# Fitting an antibody to the loops of a CAP domain

A tyrosine sat on a loop of the target, a CAP domain-containing protein from Actinomycetes, where both chains of an antibody Fv met it.

Target sequence: MTSLEKQVFDNVNAQRTANGCAALVVDASLQKAAHDYAAEMVRTHNFSHTSASGKSPTDRVKDAGYTRGGVGENIAMGFEGDPNGVVNNATYGWMSSSGHRANILNCGYTRTGVGYDSGNIDPNYADGSWVQVFG

Starting design: VH: QVQLVESGGNVVQPGRSLRLSCTASGFTIDSYDTHWVRQAPDKGLEWVAIIKPEDDDKFYADSVKGRFTISRDNSKDTLYLQMNSLRAEDTAVYYCAKGHSELVTMSPFDVWGQGTTVTVSS VL: DIQMTQSPSTLSASVGDRVTITCRASQSVLKLLAWYQQKPGKAPKLLIYKASILESGVPSRFSGSGSGTEFTLTISGLQPDDFATYYCQQLYSLHTFGQGTKVEIK

The predicted pose of the binder on its target:
């Protein structure tokens, strides 16, 4: 887990504990899946929960060795070098999106991984690629 | 051709309500961030509100929060601004605007309507 | 809210001049800065986004630079069509505009 990935992890856990959920722990397989997918979205110019090769978040965590079921995924494009923004930005942060917020505040999740790539997914858009997977 | 057309501007007394409409053509309104921006006479631009595609998340400038509501009707490709408890300082030309990219975040505004005028006076 | 401060508020210039307008953000907006041109009685027109990328159809005499909190719009070789008011806008959160810079004929 890189410094910027850890800062997102810490920001997400701060939101969880403030809202009555237990802090998540890092899972090595979820971490590998999240890190690799953040880079893959940049490389393939594909911003989607479905990869360019047709894999779902469940498929990607399984390929990374995760054996538990019930995964969730948050992705973001932009926020280069801005871990607080990706979680907490008042307009575009994950906590300001009902679907992304629901994943962060799902107290049933106990494990996570966070991925970041500084590259560009869409040349007409801001740099940065972020993935968080939950399990 | 991509176009936005506002309507519904009027002269109203303080405390009254008004509903603005913005009809889109040449694109589907639920595929982009869409915004209201206003400009008071001889003043600069002030961003007012956004409605995000798909999940309909809505955000407002502090100056209008609690009084204005942005919404849309995807079947008519129409954006709305419901303005309640109008004040003199709400007097402005109101523009609707479209985000540049179908990918949903942090887009500049590439298409603007021509504006509709709201005047709030006694 | 992120405050955007433009300078100058007004400048006088002649055709052919090089004009520079600055925009300062109260906090970092990364490179999420757009520039617009507006003429009296007209809607704004997008010139530049992502701080430095020209919108399609915008003349190459317009350029933008900057990141973080400090940004500039430059017009090299001012033309008669360029006498207008220019606005910066941050795109990071809640999309606030600068107060505008009016470019007038000298």
């Amino acid at each position: 887990m890189t410094s910027l990935e850890k800062q997102v992890f810490d920001n997400v856990n701060a939101q969880r504990t403030a809202n009555g959920c237990a802090a998540l722990v890092v899972d090595a397989s979820l971490q590998k899946a999240a890190h690799d997918y953040a880079a893959e979205m940049v490389r393939t110019h594909n911003f989607s929960h479905t990869s360019a090769s047709g894999k779902s978040p469940t498929d990607r965590v399984k390929d990374a060795g995760y054996t538990r079921g019930g995964v969730g995924e948050n992705i973001a494009m932009g926020f280069e070098g801005d871990p607080n923004g990706v979680v907490n930005n008042a307009t575009y942060g994950w906590m300001s999106s009902s679907g992304h917020r629901a994943n962060i505040l799902n107290c049933g999740y106990t494990r996570t991984g966070v991925g970041y790539d500084s590259g560009n997914i869409d040349p007409n858009y801001a740099d940065g690629s972020w993935v968080q997977v939950f399990g | 051709q991509v176009q936005l057309v506002e309507s519904g501007g009027n002269v109203v007394q303080p405390g009254r309500s008004l509903r603005l409409s913005c009809t889109a053509s040449g694109f589907t309104i639920d595929s982009y961030d869409t915004h209201w921006v206003r400009q008071a006479p001889d003043k600069g631009l002030e961003w007012v509100a956004i409605i995000k595609p798909e999940d309909d998340d809505k955000f407002y400038a502090d100056s209008v929060k609690g009084r204005f509501t942005i919404s849309r009707d995807n079947s008519k490709d129409t954006l709305y601004l419901q303005m309640n408890s109008l004040r003199a300082e709400d007097t402005a030309v109101y523009y609707c605007a479209k985000g540049h990219s179908e990918l949903v975040t942090m887009s500049p505004f590439d298409v603007w309507g021509q504006g509709t005028t709201v005047t709030v006076s006694s | 809210d992120i405050q955007m401060t433009q300078s100058p508020s007004t400048l006088s210039a002649s055709v052919g001049d090089r004009v520079t307008i600055t925009c300062r953000a109260s906090q970092s907006v990364l490179k999420l800065l757009a520039w617009y041109q507006q003429k009296p009685g007209k809607a704004p027109k997008l010139l530049i986004y992502k701080a430095s990328i020209l919108e399609s159809g915008v003349p190459s005499r317009f350029s933008g630079s900057g990141s973080g909190t400090e940004f500039t719009l430059t017009i090299s070789g001012l033309q008669p069509d360029d006498f207008a008011t220019y606005y910066c806008q941050q795109l990071y959160s809640l999309h606030t505009f600068g107060q505008g810079t009016k470019v007038e004929i000298k």

All structures and binding changes here were computed, not measured. Numbering is sequential along each chain, and residues not labelled heavy or light belong to the target. That tyrosine was target Tyr92, and a second loop presented Asn124, Tyr125 and Asp127. The starting design served as the first lead.

## Heavy H35F + heavy F59I + light K50R

Heavy His35 grazed Tyr92, heavy Phe59 lay against Thr91 and Ser96, and light Lys50 engaged Tyr125 and Asp127. The model's verdict was strongly detrimental. Light Arg50 reached the Pro123 backbone but formed no salt bridge, and heavy-chain hydrogen bonds to both tyrosines disappeared, suggesting a shifted fit.

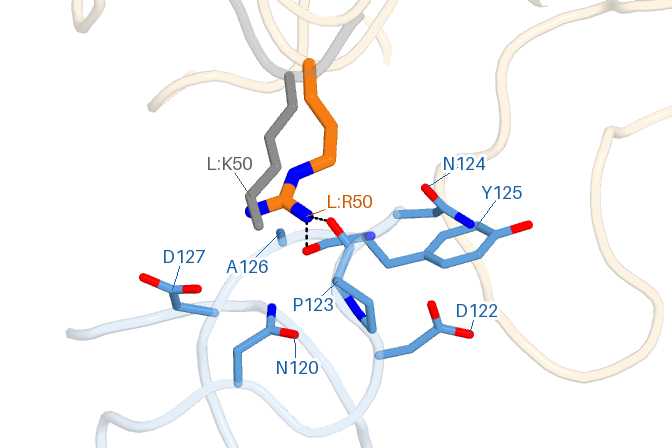
Light K50R near Tyr125 and Asp127, with the old side chain gray, the new one orange and target residues blue. In every panel, a dashed line is a polar contact in that particular model; the discussion ignores those that don't recur across predictions.

## Heavy I50T + heavy D57E

Heavy Ile50 rested on Tyr92, and heavy Asp57 hydrogen-bonded to the Ser98 backbone. If adopted, these mutations were expected to loosen binding greatly. Both interactions vanished, perhaps because threonine was too small and glutamate too long.

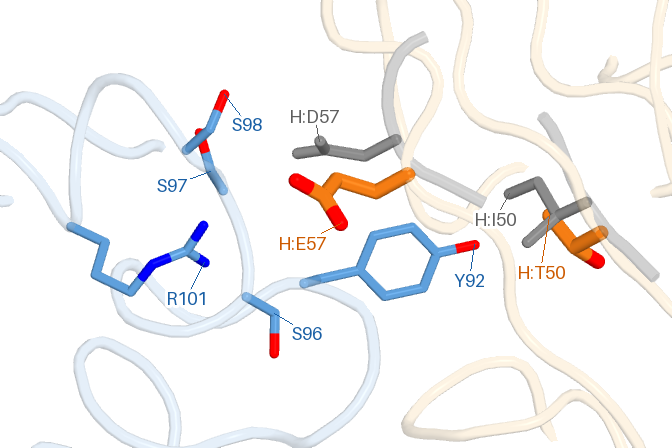
Heavy I50T + D57E near Tyr92 and Ser98.

## Heavy K52N + heavy L103Y + light Y49N

Heavy Lys52 bonded to the Thr91 backbone, heavy Leu103 touched Met77, and light Tyr49 held Asn124. By the model's reckoning, this candidate bound far more weakly than the current lead. No replacement kept a firm contact; the asparagines probably lacked the reach.

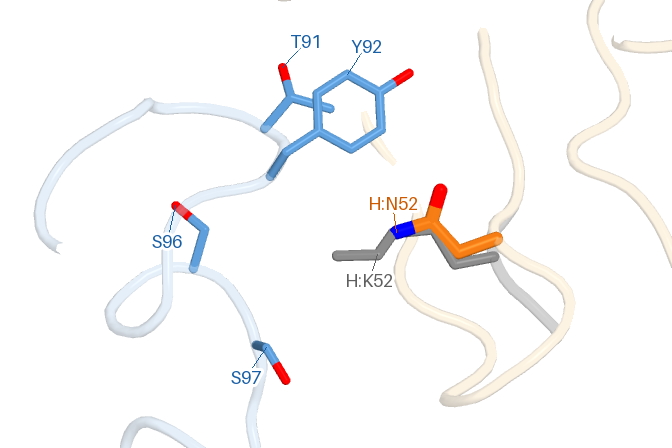
Heavy K52N near Thr91 and Tyr92.

## Heavy D33V + heavy D57T + heavy F59W + light H95I

Heavy Asp33 and light His95 hydrogen-bonded to Tyr92, while heavy Asp57 and Phe59 met Ser98, Thr91 and Ser96. Predicted binding fell far below the current lead's. No reliable complex emerged, leaving the cause unresolved.

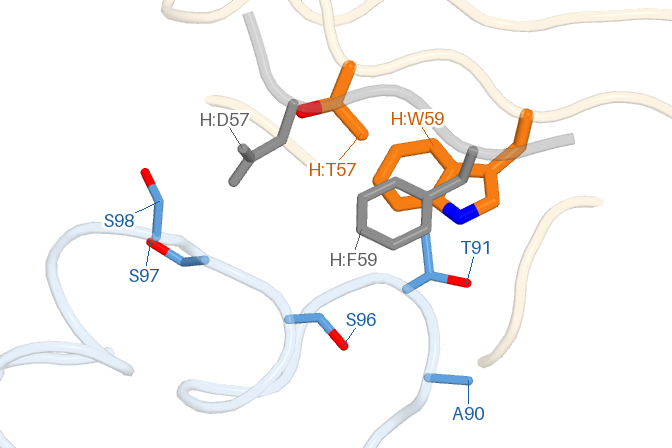
Heavy D57T + F59W near Thr91, Ser96 and Ser98.

## Light L32V + light S93F

Light Leu32 touched Ala126, and light Ser93 hydrogen-bonded to Thr91. In this model, the pair left the antibody much worse at binding. Valine scarcely reached Ala126, and phenylalanine had no hydroxyl for Thr91; either loss could have contributed.

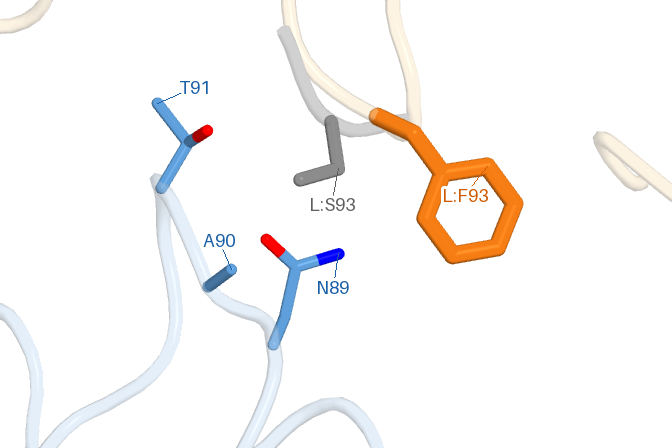
Light S93F near Asn89 and Thr91.

## Heavy L103I + light L91I + light Y92F

Heavy Leu103 met Met77, light Leu91 grazed target Tyr92, and light Tyr92 nestled against Phe79, Asp82 and Asn89. The computed verdict was detrimental. Heavy Ile103 added Phe47, but light Phe92 lost its packing and the Asp82 hydrogen bond, suggesting that the missing hydroxyl had positioned the ring.

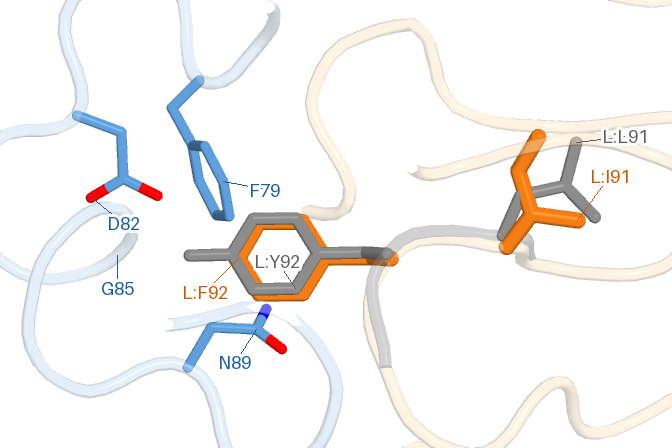
Light L91I + Y92F near Phe79, Asp82 and Asn89.

## Heavy F59Y + light L94I

Heavy Phe59 covered Thr91 and Ser96, and the light Leu94 backbone bonded to Thr91. With these mutations, the target was predicted to be held more weakly. Heavy Tyr59 traded Ser96 packing for a hydrogen bond to its backbone, and light Ile94 kept its bond, so the contacts offered no clear explanation.

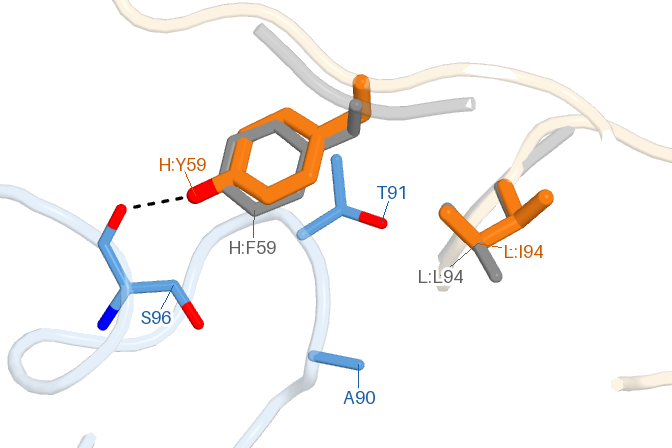
Heavy F59Y + light L94I near Thr91 and Ser96.

## Heavy D57N + heavy F59Y + light Y92L + light L94V

The original heavy residues met Thr91, Ser96 and Ser98; the light ones met Phe79, Asp82, Asn89 and Thr91. The model reckoned this candidate a far weaker binder. Its placement was too uncertain to implicate any one mutation.

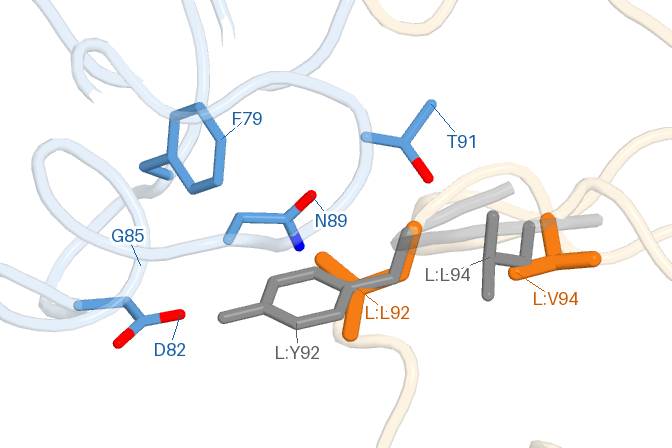
Light Y92L + L94V near Phe79, Asp82 and Thr91.

## Light L30Y + light Y49V + light L91R + light S93R

These positions had touched, respectively, Phe79 and Asp82, Asn124, Tyr92 (faintly), and Thr91. Computed binding was far weaker than the current lead's. Two bulky, charged arginines may have been hard to accommodate, but no dependable structure was available to check.

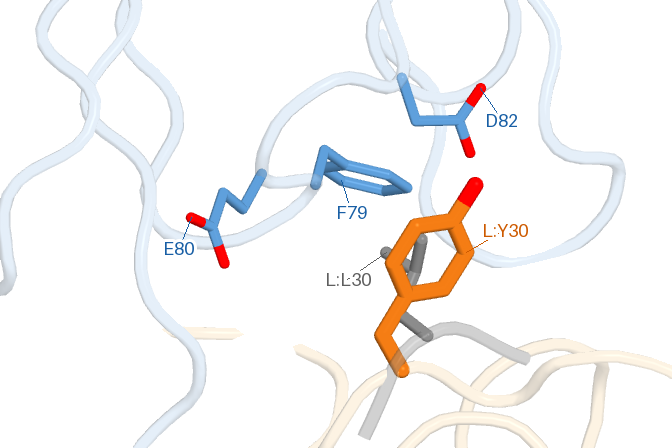
Light L30Y near Phe79 and Asp82.

## Heavy H100Y + heavy T105I + light Y49L + light H95V

Heavy His100 and light Tyr49 touched Asn124, heavy Thr105 spanned both target tyrosines, and light His95 held Tyr92. The mutations appeared to worsen modelled binding. Heavy Ile105 lay against Met77 and Tyr125, but hydrogen bonds from these positions to Tyr92, Asn124 and Tyr125 were gone, which together may have outweighed the new packing.

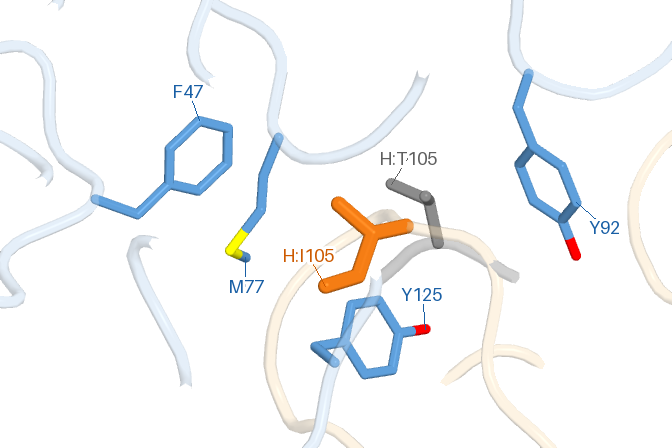
Heavy T105I near Met77, Tyr92 and Tyr125.

## Heavy D33W + heavy T105V + light K50P

Heavy Asp33 hydrogen-bonded to Tyr92, as heavy Thr105 and light Lys50 did to Tyr125. The predicted effect was severely detrimental. Tryptophan leaned on Tyr92, but valine and proline only brushed the target, plausibly loosening the hold on the Tyr125 loop.

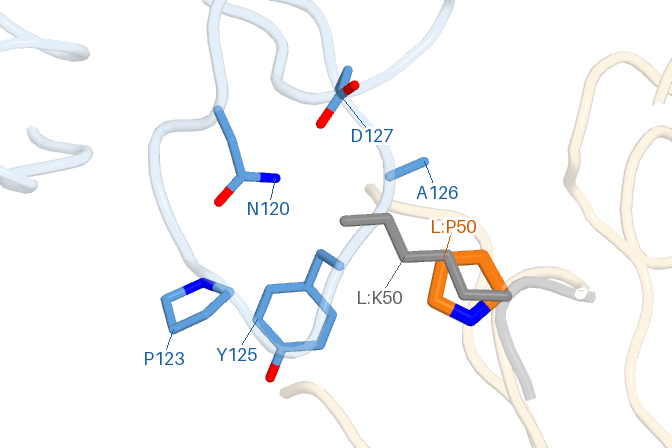
Light K50P near Tyr125 and Asp127.

## Heavy V104F + heavy M106W + light L30K

Heavy Val104 skimmed both target tyrosines, heavy Met106 sat among them and Phe79, and light Leu30 met Phe79 and Asp82. Adopting this candidate was expected to weaken binding sharply. It yielded no trustworthy structure, so crowding by the new rings remained a conjecture.

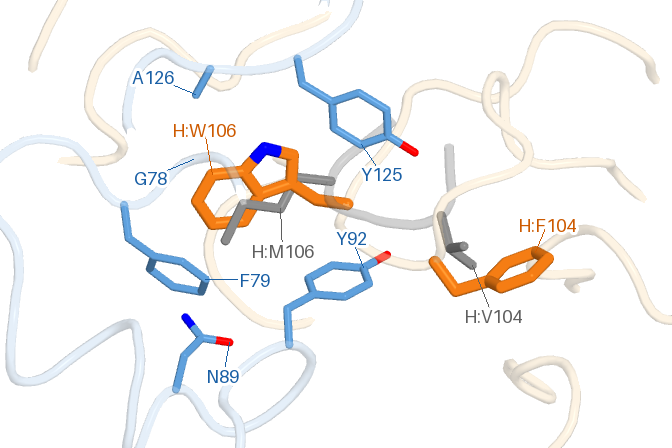
Heavy V104F + M106W near Phe79, Tyr92 and Tyr125.

## Light L32Y + light K50N

Light Leu32 touched Ala126, while light Lys50 held Tyr125 and formed a salt bridge with Asp127. By the model's reckoning, this candidate bound more strongly, and it became the current lead. Light Tyr32 kept Ala126 and hydrogen-bonded to the Phe79 backbone, whereas light Asn50 made only glancing contact. Tyrosine's longer reach may have offset the lost salt bridge and hydrogen bonds, though neither mutation was tested alone.

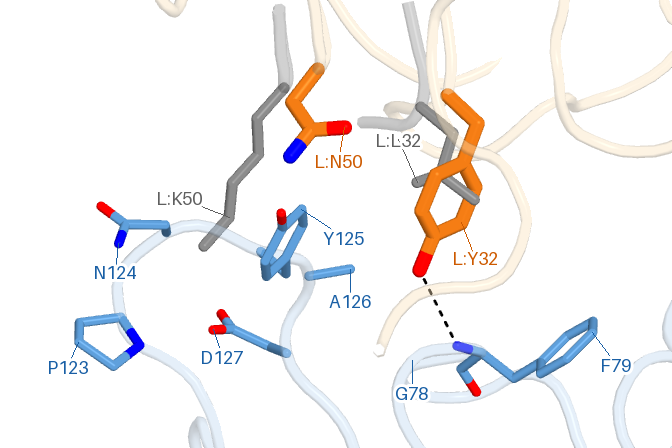
Light L32Y + K50N near Phe79, Ala126 and Asp127.

## Light L30M + light S93L

Light Leu30 rested on Phe79 and Asp82, and light Ser93 hydrogen-bonded to Thr91. Predicted binding was much weaker than the current lead's. Methionine kept only Asp82, and leucine touched Ala90 instead of Thr91, again suggesting a need for serine's hydroxyl.

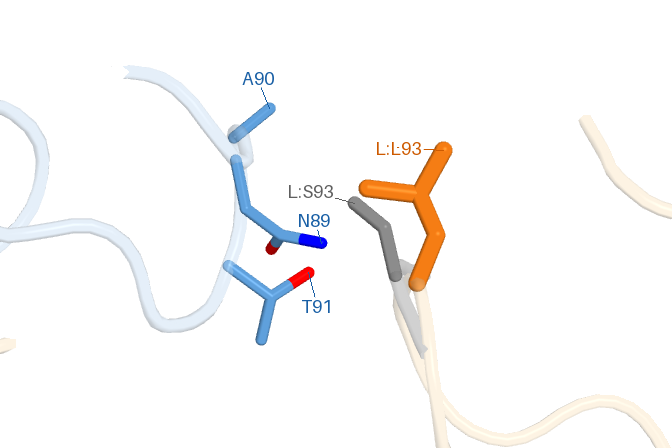
Light S93L near Ala90 and Thr91.

## Heavy L103R + heavy T105P + light I53K

In the current lead, heavy Leu103 grazed Phe47, heavy Thr105 touched Tyr92, and light Ile53 brushed Asn124. In this model, the mutations improved binding, and all were carried forward. Heavy Arg103 and light Lys53 hydrogen-bonded to the backbones of Phe47 and Pro123, respectively, while heavy Pro105 lay against Met77 and Tyr92. Long hydrogen-bond donors probably suited the backbone carbonyls, and proline may have stiffened its loop.

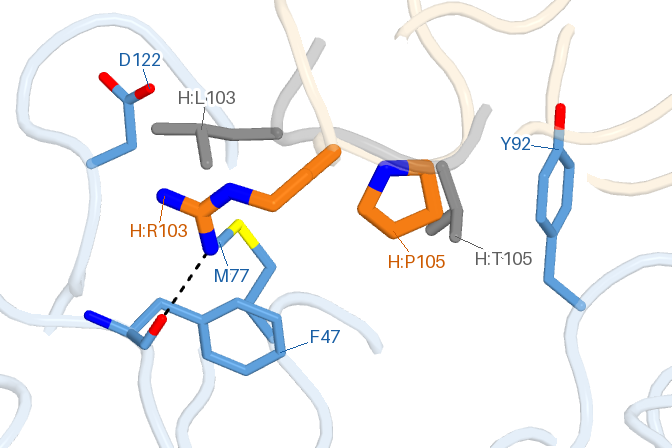
Heavy L103R + T105P near Phe47, Met77 and Tyr92.

## Heavy I29V + heavy H100A + heavy V104A + light H95N

Heavy Ile29 had no lasting contact, heavy His100 bonded to Tyr125, heavy Val104 touched Met77 and Tyr125, and light His95 held Tyr92. The model's verdict was beneficial, making this the current lead. Heavy Ala100 still touched Tyr125, heavy Ala104 kept Met77, and light Asn95 preserved the Tyr92 hydrogen bond. Smaller side chains may have allowed closer seating, since heavy Ile50, Lys52 and Asp55 gained contacts.

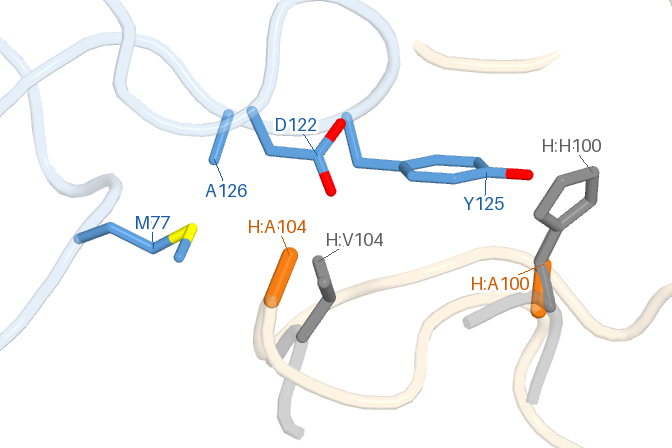
Heavy H100A + V104A near Met77 and Tyr125.

## Heavy D55E + light Y92D + light S93D + light L94Y

Heavy Asp55 met Ser98 and Gly99, light Tyr92 engaged Phe79, Asp82 and Asn89, and light Ser93 and Leu94 bonded to Thr91. With these mutations, a far weaker hold was predicted. Light Asp92 bonded to Asn89 but lost Phe79 and Asp82, its neighbours released Thr91, and heavy Glu55 only skimmed the target. Added negative charge near Asp82 may have compounded these losses.

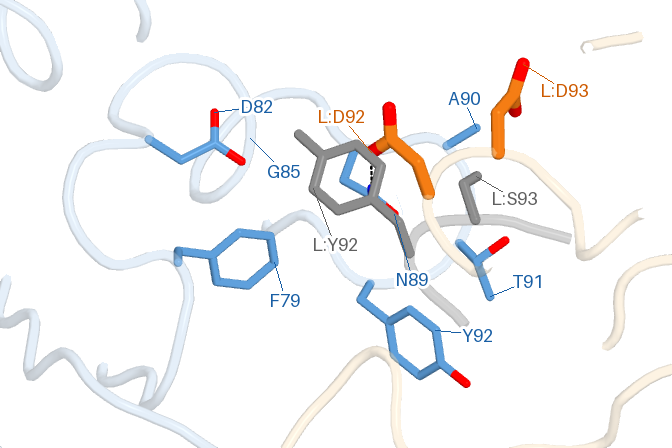
Light Y92D + S93D near Asp82, Asn89 and Thr91.

## The resulting design

The best design carried heavy I29V + H100A + L103R + V104A + T105P and light L32Y + K50N + I53K + H95N. It was predicted to bind far better than the start, with a confidently modelled interface.

Final design: VH: QVQLVESGGNVVQPGRSLRLSCTASGFTVDSYDTHWVRQAPDKGLEWVAIIKPEDDDKFYADSVKGRFTISRDNSKDTLYLQMNSLRAEDTAVYYCAKGASERAPMSPFDVWGQGTTVTVSS VL: DIQMTQSPSTLSASVGDRVTITCRASQSVLKYLAWYQQKPGKAPKLLIYNASKLESGVPSRFSGSGSGTEFTLTISGLQPDDFATYYCQQLYSLNTFGQGTKVEIK

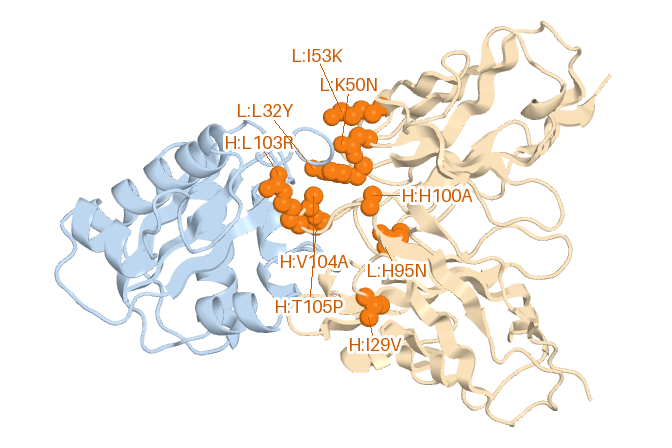
The final complex, with the target pale blue, the binder pale orange and mutated side chains as orange spheres.

## What the predictions favored

The predictions favored modestly sized side chains around the target's Met77, Phe79, Tyr92 and Tyr125: heavy Ile50, Ala100, Ala104, Pro105 and Met106 for packing, and light Asn95 for hydrogen bonding. Farther out, they favored long donors that reached the target backbone, namely light Tyr32, light Lys53 and heavy Arg103, which also formed a salt bridge with Asp122 in the final complex. The mutations arrived in groups, so their individual contributions remained uncertain.

They also favored keeping light Tyr92 against Phe79 and Asp82, light Ser93 beside Thr91, and heavy Lys52, Asp55, Asp57 and Phe59 along the stretch from Thr91 to Gly99. The changes to avoid were those seen in candidates with weaker predicted binding: removing the hydroxyls at light 92 and 93, replacing light Leu30 or Tyr49, and putting large aromatic rings at heavy 103, 104 or 106.